# Mutations in a minibinder against a DUF1018 protein

The target was a DUF1018 domain-containing protein from Thermodesulfovibrio.

Target sequence: MQNKGITKRQIKLIHTLKNRLGWDDLQYRMFLMENSPNFASSCLDLGEEVAESIIIKMRAEAVKKGLWQDYAKIKKYEALDGRERMATGAQLRKIEAMWKEICTVKDEKGRAKILRAMLWKKFKVSDLRFLEDYQVKKVIKMLEAMKQRSKNATNTLQAVR

Starting binder sequence: SIDEGLTEEERRIVEEDRRRAQENRRRAEELAKLPPEELMRRAAENPAMVFPVALALLIQLQQ

In silico complex, binder last:
């Protein structure tokens, strides 16, 4: 299987880290060569997995030197934080987790498709990511009610059998 | 390809990385004409030569 090459995000991040570390070109290229299995001396010659490993190592060095704030594990929807009047990443993750508890569909894509259909029907919003902050409470309340109905239905089935 | 759909900033980063890589290779190809013993002596005498010598030795190994 062929590995995917370095991405635009990875190129930008590597060069940001290089600049933060204060590395000149020779220090940078030597680091790449030491840390790539193909002894690459350009980030453009890195595979995606190797580039991510190098980013992790560069970030660790920068954090050690106090030149980079260590970030918690990247969370789904984290990039959506800071949008004016829109749901935060944490709110979206909560909604998604609640839906996972209720929905009987096991695969993530199927769960997401059903959730999108419900959001369109109730709120005319085409995807979870487009919820506004005032809509979040309504969605959570709807999911709480659905969770209670699912729990009640389960108890009824158990009582019959 | 990596060149498609780049912003101006991204294009500048990629072009500079390529330019520097080309310059480093040309320098290393000239160094690769020297015996490995001379290359090692130059790297021992000057830390700034460590990377150019390492690249030159790789070029020699591939020939």
């Amino acid at each position: 299987m062929q590995n995917k090459g370095i991405t635009k995000r990875q190129i930008k991040l590597i060069h940001t880290l290089k600049n933060r570390l204060g590395w000149d070109d020779l220090q940078y290229r030597m680091f790449l060569m030491e840390n790539s299995p193909n002894f690459a001396s350009s980030c453009l010659d890195l595979g995606e997995e190797v580039a991510e490993s190098i980013i992790i190592k560069m970030r660790a060095e920068a954090v050690k030197k106090g030149l980079w704030q260590d970030y918690a594990k990247i969370k789904k929807y984290e990039a959506l934080d800071g949008r004016e009047r829109m749901a935060t990443g944490a709110q979206l993750r909560k909604i998604e987790a609640m839906w996972k508890e209720i929905c009987t569909v096991k695969d993530e894509k199927g769960r997401a498709k059903i959730l999108r259909a419900m959001l369109w029907k109730k709120f005319k919003v085409s995807d979870l990511r487009f919820l506004e902050d005032y809509q979040v409470k309504k969605v959570i309340k709807m999911l709480e009610a659905m969770k209670q109905r699912s729990k009640n239905a389960t108890n009824t089935l158990q009582a019959v059998r | 390809s990596i060149d498609e759909g780049l912003t101006e900033e991204e294009r500048r980063i990629v072009e500079e990385d390529r330019r520097r890589a080309q310059e480093n290779r040309r320098r290393a190809e000239e160094l690769a004409k020297l015996p490995p013993e001379e290359l090692m002596r130059r790297a021992a005498e000057n830390p700034a030569m460590v990377f150019p010598v390492a690249l030159a030795l790789l070029i020699q190994l591939q020939q």

Binding was never measured; all structures and outcomes below were computed predictions.

1. The N24Y/L55A variant was predicted to lose much of its affinity for the target. In the starting binder, N24 on helix 1 hydrogen-bonded to target D25, and L55 on helix 3 lay against target M33. The variant could not be placed reliably, so neither mutation could be singled out. The starting design remained the baseline, the best design so far and the parent of the next round.

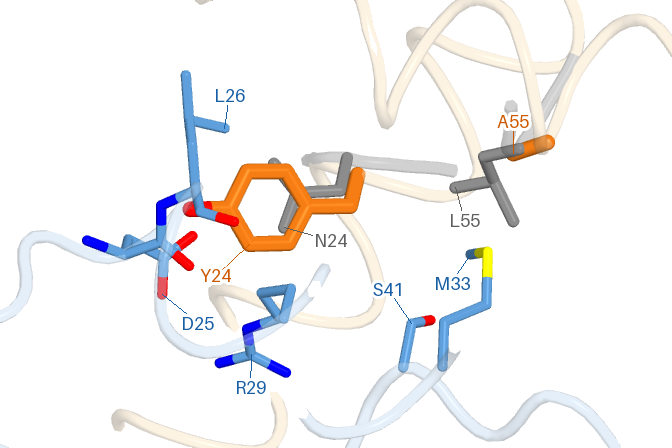
N24Y and L55A overlaid on the baseline pose near target D25 and M33, with old side chains gray, new ones orange and target residues blue. The close-ups each come from a single predicted structure, whose polar contacts are dashed; the text follows the consensus of the predictions, so the two can differ.

2. With E9Q, R20F and A54M, predicted binding came out far weaker than for the baseline. Binder E9 had grazed target K12, R20 had rested against target D25, and A54 against target M30. No dependable pose emerged, but removing the positive charge beside acidic D25 may have contributed.

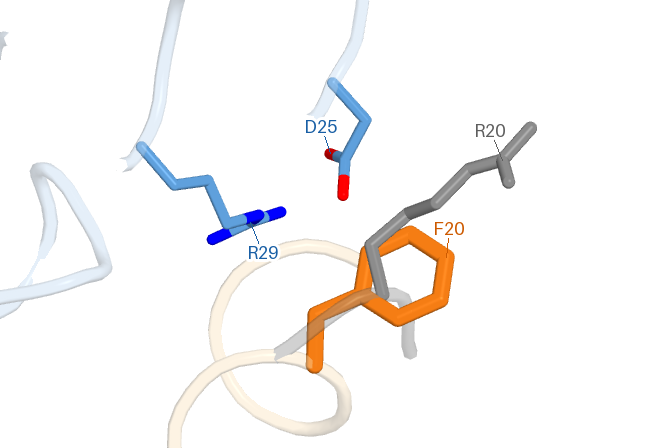
R20F beside target D25 and R29.

3. Engineering E10D and F51N into the binder gave the target a much looser predicted partner, with no settled pose. Binder E10 had only brushed the target, whereas F51 on helix 3 had nestled among target L26, R29, M30, M33 and S41. A small, polar asparagine was probably a poor cover for this largely hydrophobic patch.

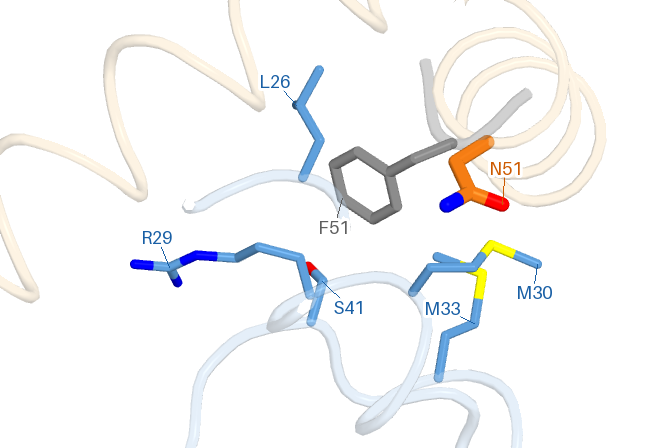
F51N overlaid on the baseline pose among target L26, R29, M30 and M33.

4. By the model's reckoning, the V14I/L55F variant was a far weaker binder than the baseline. Binder V14 on helix 1 had touched target I11 and L44. Both mutations added hydrophobic bulk, and a ring might have crowded target M33, but no trustworthy pose was available to confirm this.

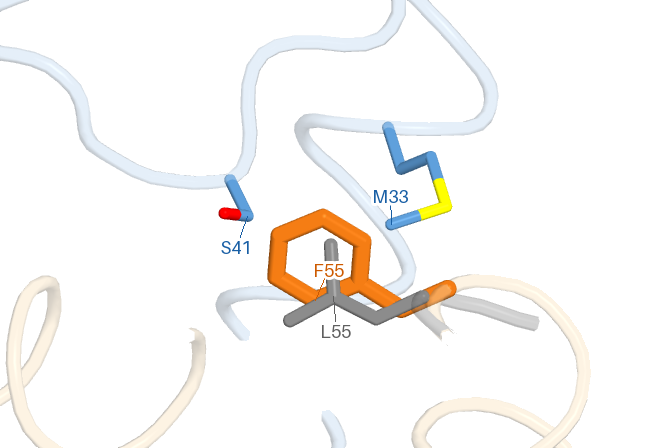
L55F overlaid on the baseline pose near target M33 and S41.

5. The D17S/L58T variant was expected to lose affinity heavily, and its placement was uncertain. Binder D17 on helix 1 had hydrogen-bonded to target H15, Y28 and S42 and formed a salt bridge with R29, a network that short, neutral serine probably could not sustain. Threonine also offered less hydrophobic surface where binder L58 had met target M33 and F39.

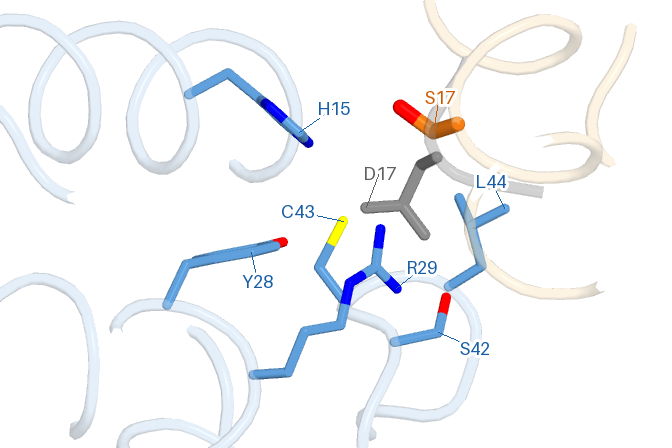
D17S overlaid on the baseline pose among target H15, Y28, R29 and S42.

6. With R20L and L55W, computed binding was far weaker than for the baseline, and no clear pose was found. Leucine removed the charge next to target D25, while tryptophan may have been too large beside target M33.

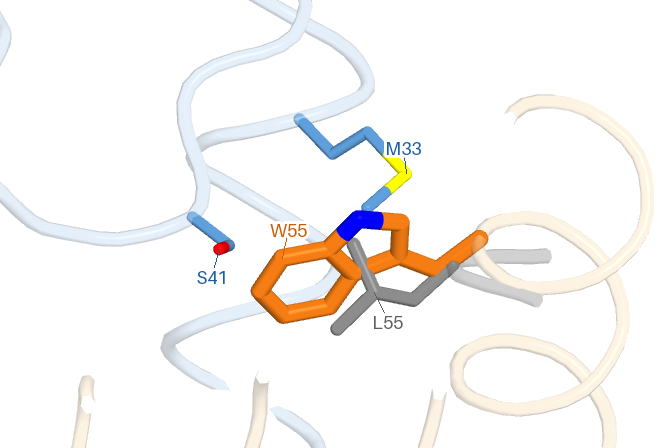
L55W overlaid on the baseline pose near target M33 and S41.

7. Once D17H, N24Y and A54F were introduced, the target was predicted to find the binder a much looser partner. Rings replaced the aspartate that paired with target R29, the asparagine bonded to target D25 and the alanine against target M30. The variant had no reliable pose, leaving lost charge and crowding both plausible.

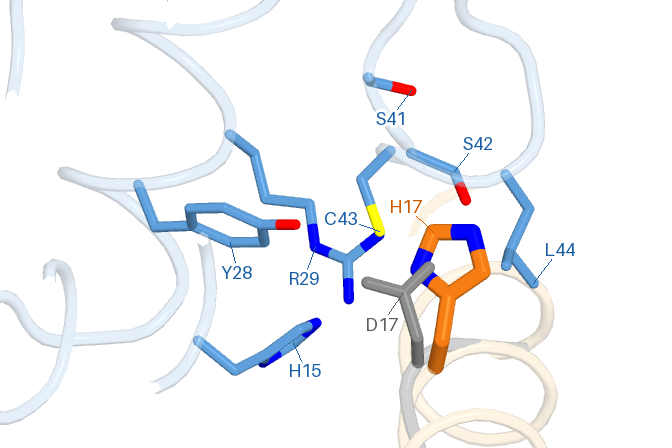
D17H overlaid on the baseline pose among target H15, Y28, R29 and S42.

8. The model judged the V14I/N24H/A54K variant a stronger binder than the baseline, and all three mutations were carried forward. Binder I14 stayed against target I11 and L44, while H24 preserved the hydrogen bond to target D25 and also touched R29. Binder K54 lay along target M30 and M33 and formed a salt bridge with E34. Lysine's hydrocarbon stem and charged tip seemed suited to a hydrophobic patch with an acidic rim, although its contribution was not isolated. The tolerance of V14I here cast suspicion on L55F in round 4.

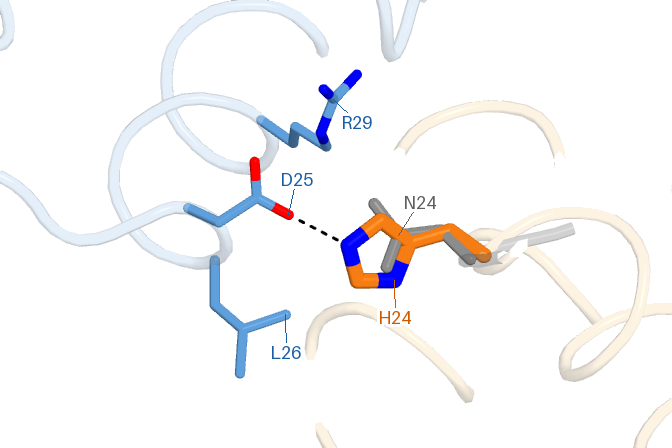
N24H beside target D25, L26 and R29.

9. The I2F/D17T variant was predicted to lose a great deal of affinity and could not be positioned with confidence. Binder I2, in the N-terminal loop, had no consistent target contact in this baseline. Loss of the D17 carboxylate, which paired with target R29, was therefore the likelier cause.

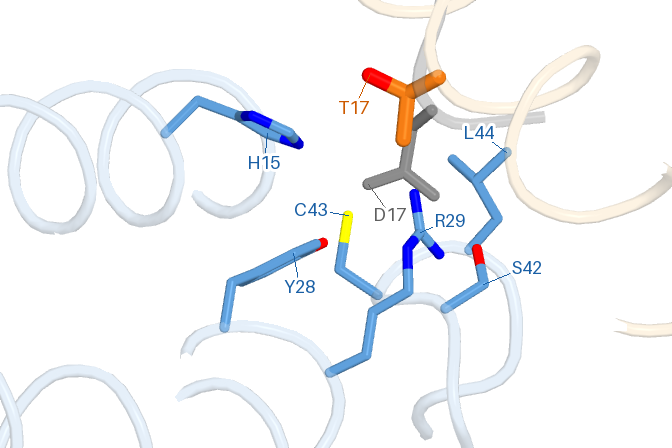
D17T overlaid on the baseline pose among target H15, Y28, R29 and S42.

10. With R20K, H24M and K54P, modelled binding came out weaker than for the baseline. Binder K20 still touched target D25, but M24 lost the hydrogen bond to it. Binder P54 met target L26, M30 and M33 but gave up the salt bridge to E34. Nearby, binder V50 lost target M30, and F51 lost target L26 and R29, perhaps because proline disturbed helix 3.

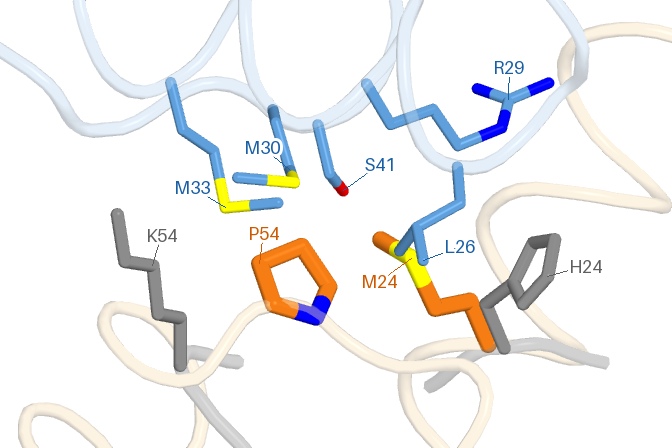
K54P and H24M near target L26, R29, M30 and M33, with the old binder overlaid on the new pose.

11. Building in I13A, A21M and L55V made the binder a far looser partner in the prediction, with no well-defined pose. Binder I13 and L55 had leaned on target H15 and M33, respectively, and smaller residues may have fallen short. Binder A21 had skimmed target R29 and S42, where methionine might have lacked room.

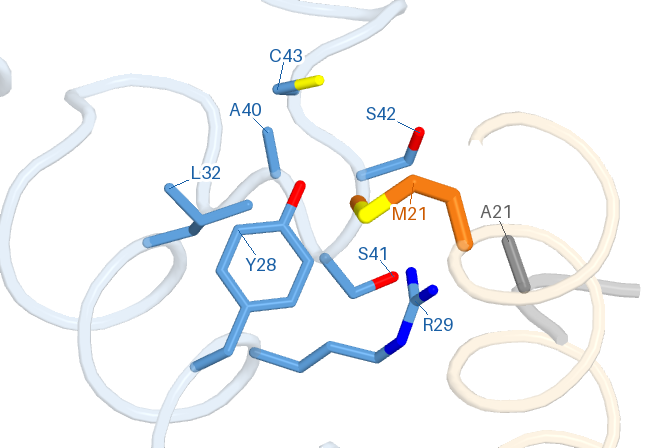
A21M overlaid on the baseline pose near target Y28, R29 and S42.

12. By the model's estimate, the R20K/P52F variant was a stronger binder, and it became the baseline. Binder K20 kept a positive charge against target D25. On helix 3, P52 had made no lasting contact, whereas F52 reached target L26; binder H24 also shifted from target R29 to L26. Added hydrophobic contact and removal of a helical proline could both have helped, but P52F was not tested alone.

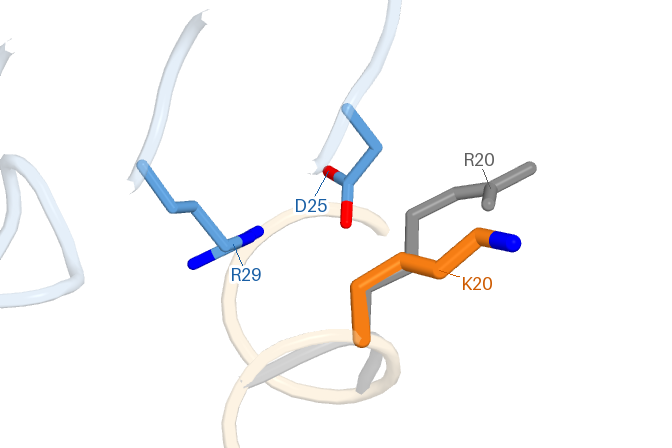
R20K beside target D25 and R29.

13. The D17N/K20Q variant was computed to lose affinity sharply, and its pose was unresolved. The mutations neutralized the binder's partners for target R29 and D25. Because asparagine nearly matches aspartate in shape, the result suggested that charge mattered at one or both sites.

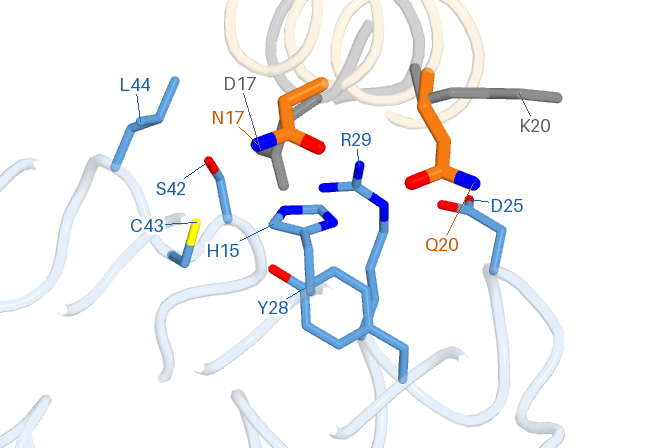
D17N and K20Q overlaid on the baseline pose near target H15, D25, Y28 and R29.

14. With I13V, D17S and F52L, predicted binding fell far below the baseline, and no credible pose emerged. The side chains facing target H15 and L26 shrank, but the recurring suspect was the loss of binder D17 and its polar network.

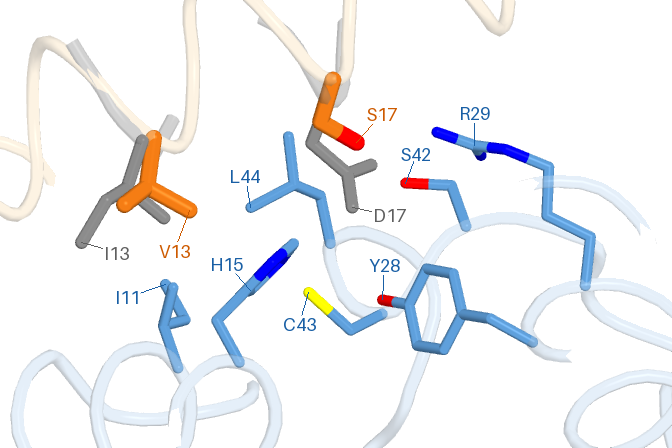
D17S and I13V overlaid on the baseline pose near target H15, Y28, R29 and S42.

15. When L6A and L58I were engineered in, the target gained a tighter predicted partner, and both mutations were kept. Binder A6 in the loop still touched target K8, and I58 still met target F39. Elsewhere, binder E9 gained a salt bridge with target K12, and binder I2 and E10 settled against K8, while losses included the backbone hydrogen bond between binder G5 and K8. The benefit may thus have come indirectly, from rearrangement around the loop.

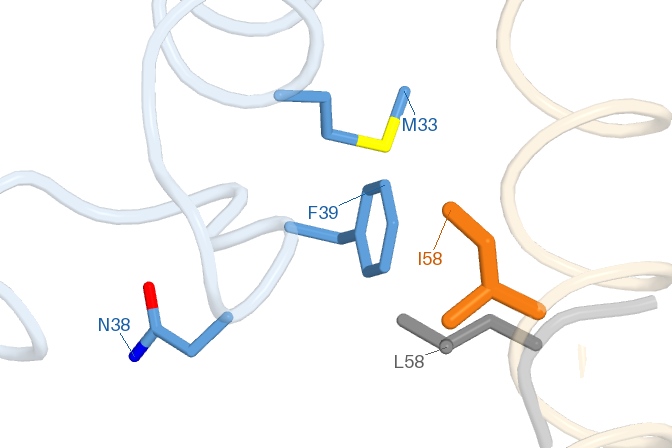
L58I beside target M33, N38 and F39.

16. The model rated the A6L/F51E/L55V variant a much weaker binder than the baseline and could not place it securely. A6L restored the original residue, and binder L55 now only grazed target M33 and S41. The likeliest problem was F51E, which put a charge against target L26, M30 and M33.

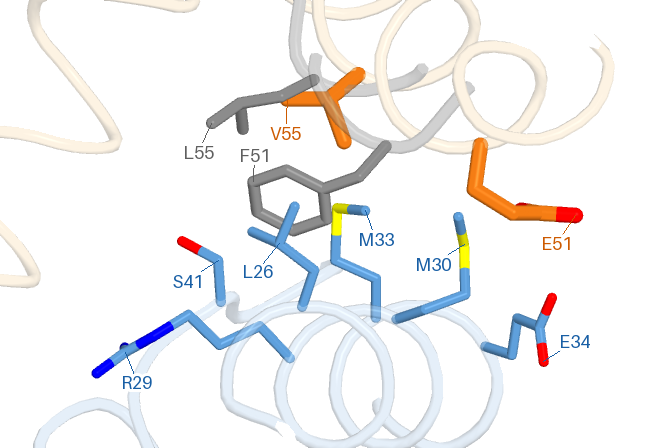
F51E and L55V overlaid on the baseline pose near target L26, M30 and M33.

17. The I14L/A48G variant was predicted to lose much of the baseline's affinity. Local contacts did not explain this: binder L14 still met target I11 and L44, and position 48 remained at the fringe of target L26. However, binder I2, E4 and A6 lost contacts with target K8. Altered branching might have displaced the loop, or glycine might have loosened helix 3.

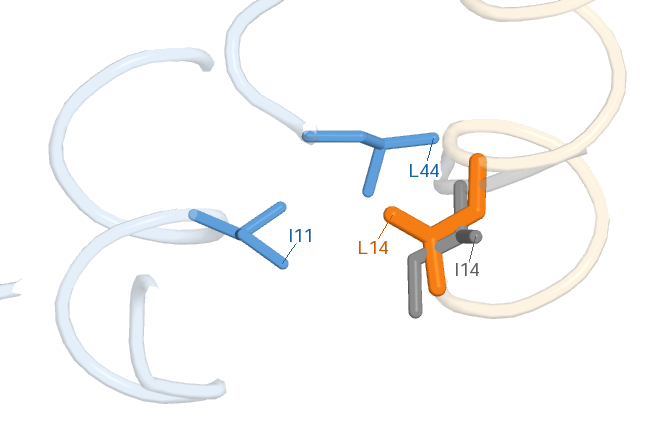
I14L beside target I11 and L44.

18. With E10Q, I13T and I14V, computed binding came out far weaker than for the baseline. Binder Q10 hydrogen-bonded to the backbone of target K8, T13 stayed against target H15, and V14 against target I11 and L44, so the mutated sites offered no clear explanation. Binder I2 lost its packing against target T7, K8 and I11, again suggesting a loosened loop.

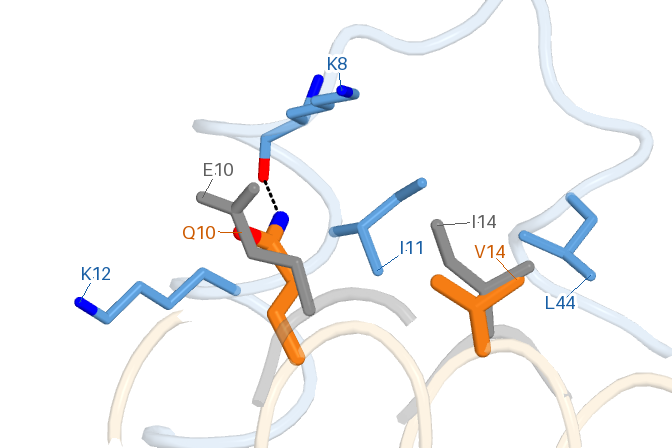
I14V and E10Q near target K8, I11, K12 and L44.

The best design came from round 15 and was predicted to bind far better than the start. It carried L6A, V14I, R20K, N24H, P52F, A54K and L58I.

Final sequence: SIDEGATEEERRIIEEDRRKAQEHRRRAEELAKLPPEELMRRAAENPAMVFFVKLALIIQLQQ

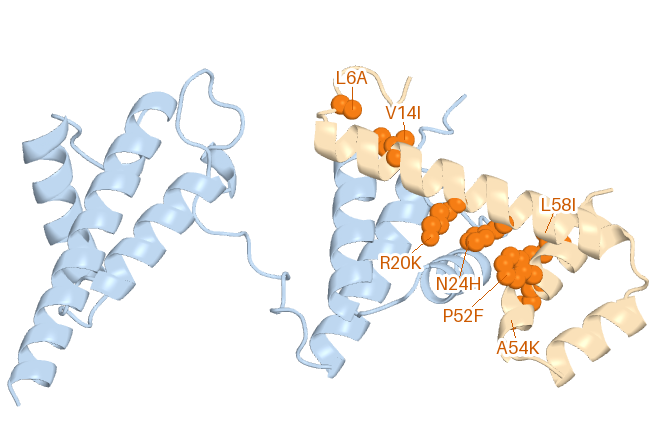
The final complex, with the target pale blue, the binder pale orange and side chains that differ from the start as orange spheres.

The predictions favored a binder with two apparent anchors: an aspartate at 17 engaging target H15, Y28, R29 and S42, and a phenylalanine at 51 covering target L26, M30 and M33. Around these, they favored a positive residue at 20 and a hydrogen-bond donor such as histidine at 24 for target D25, and lysine at 54 for target E34. Hydrophobic side chains suited positions 14 (target I11 and L44), 52 (target L26) and 58 (target F39), with the binder's N-terminal loop held against target K8.

Because mutations were always combined, the cautions were inferences too. The predictions argued against replacing binder D17, making position 51 polar, neutralizing position 20, resizing L55, or introducing proline or glycine into helix 3.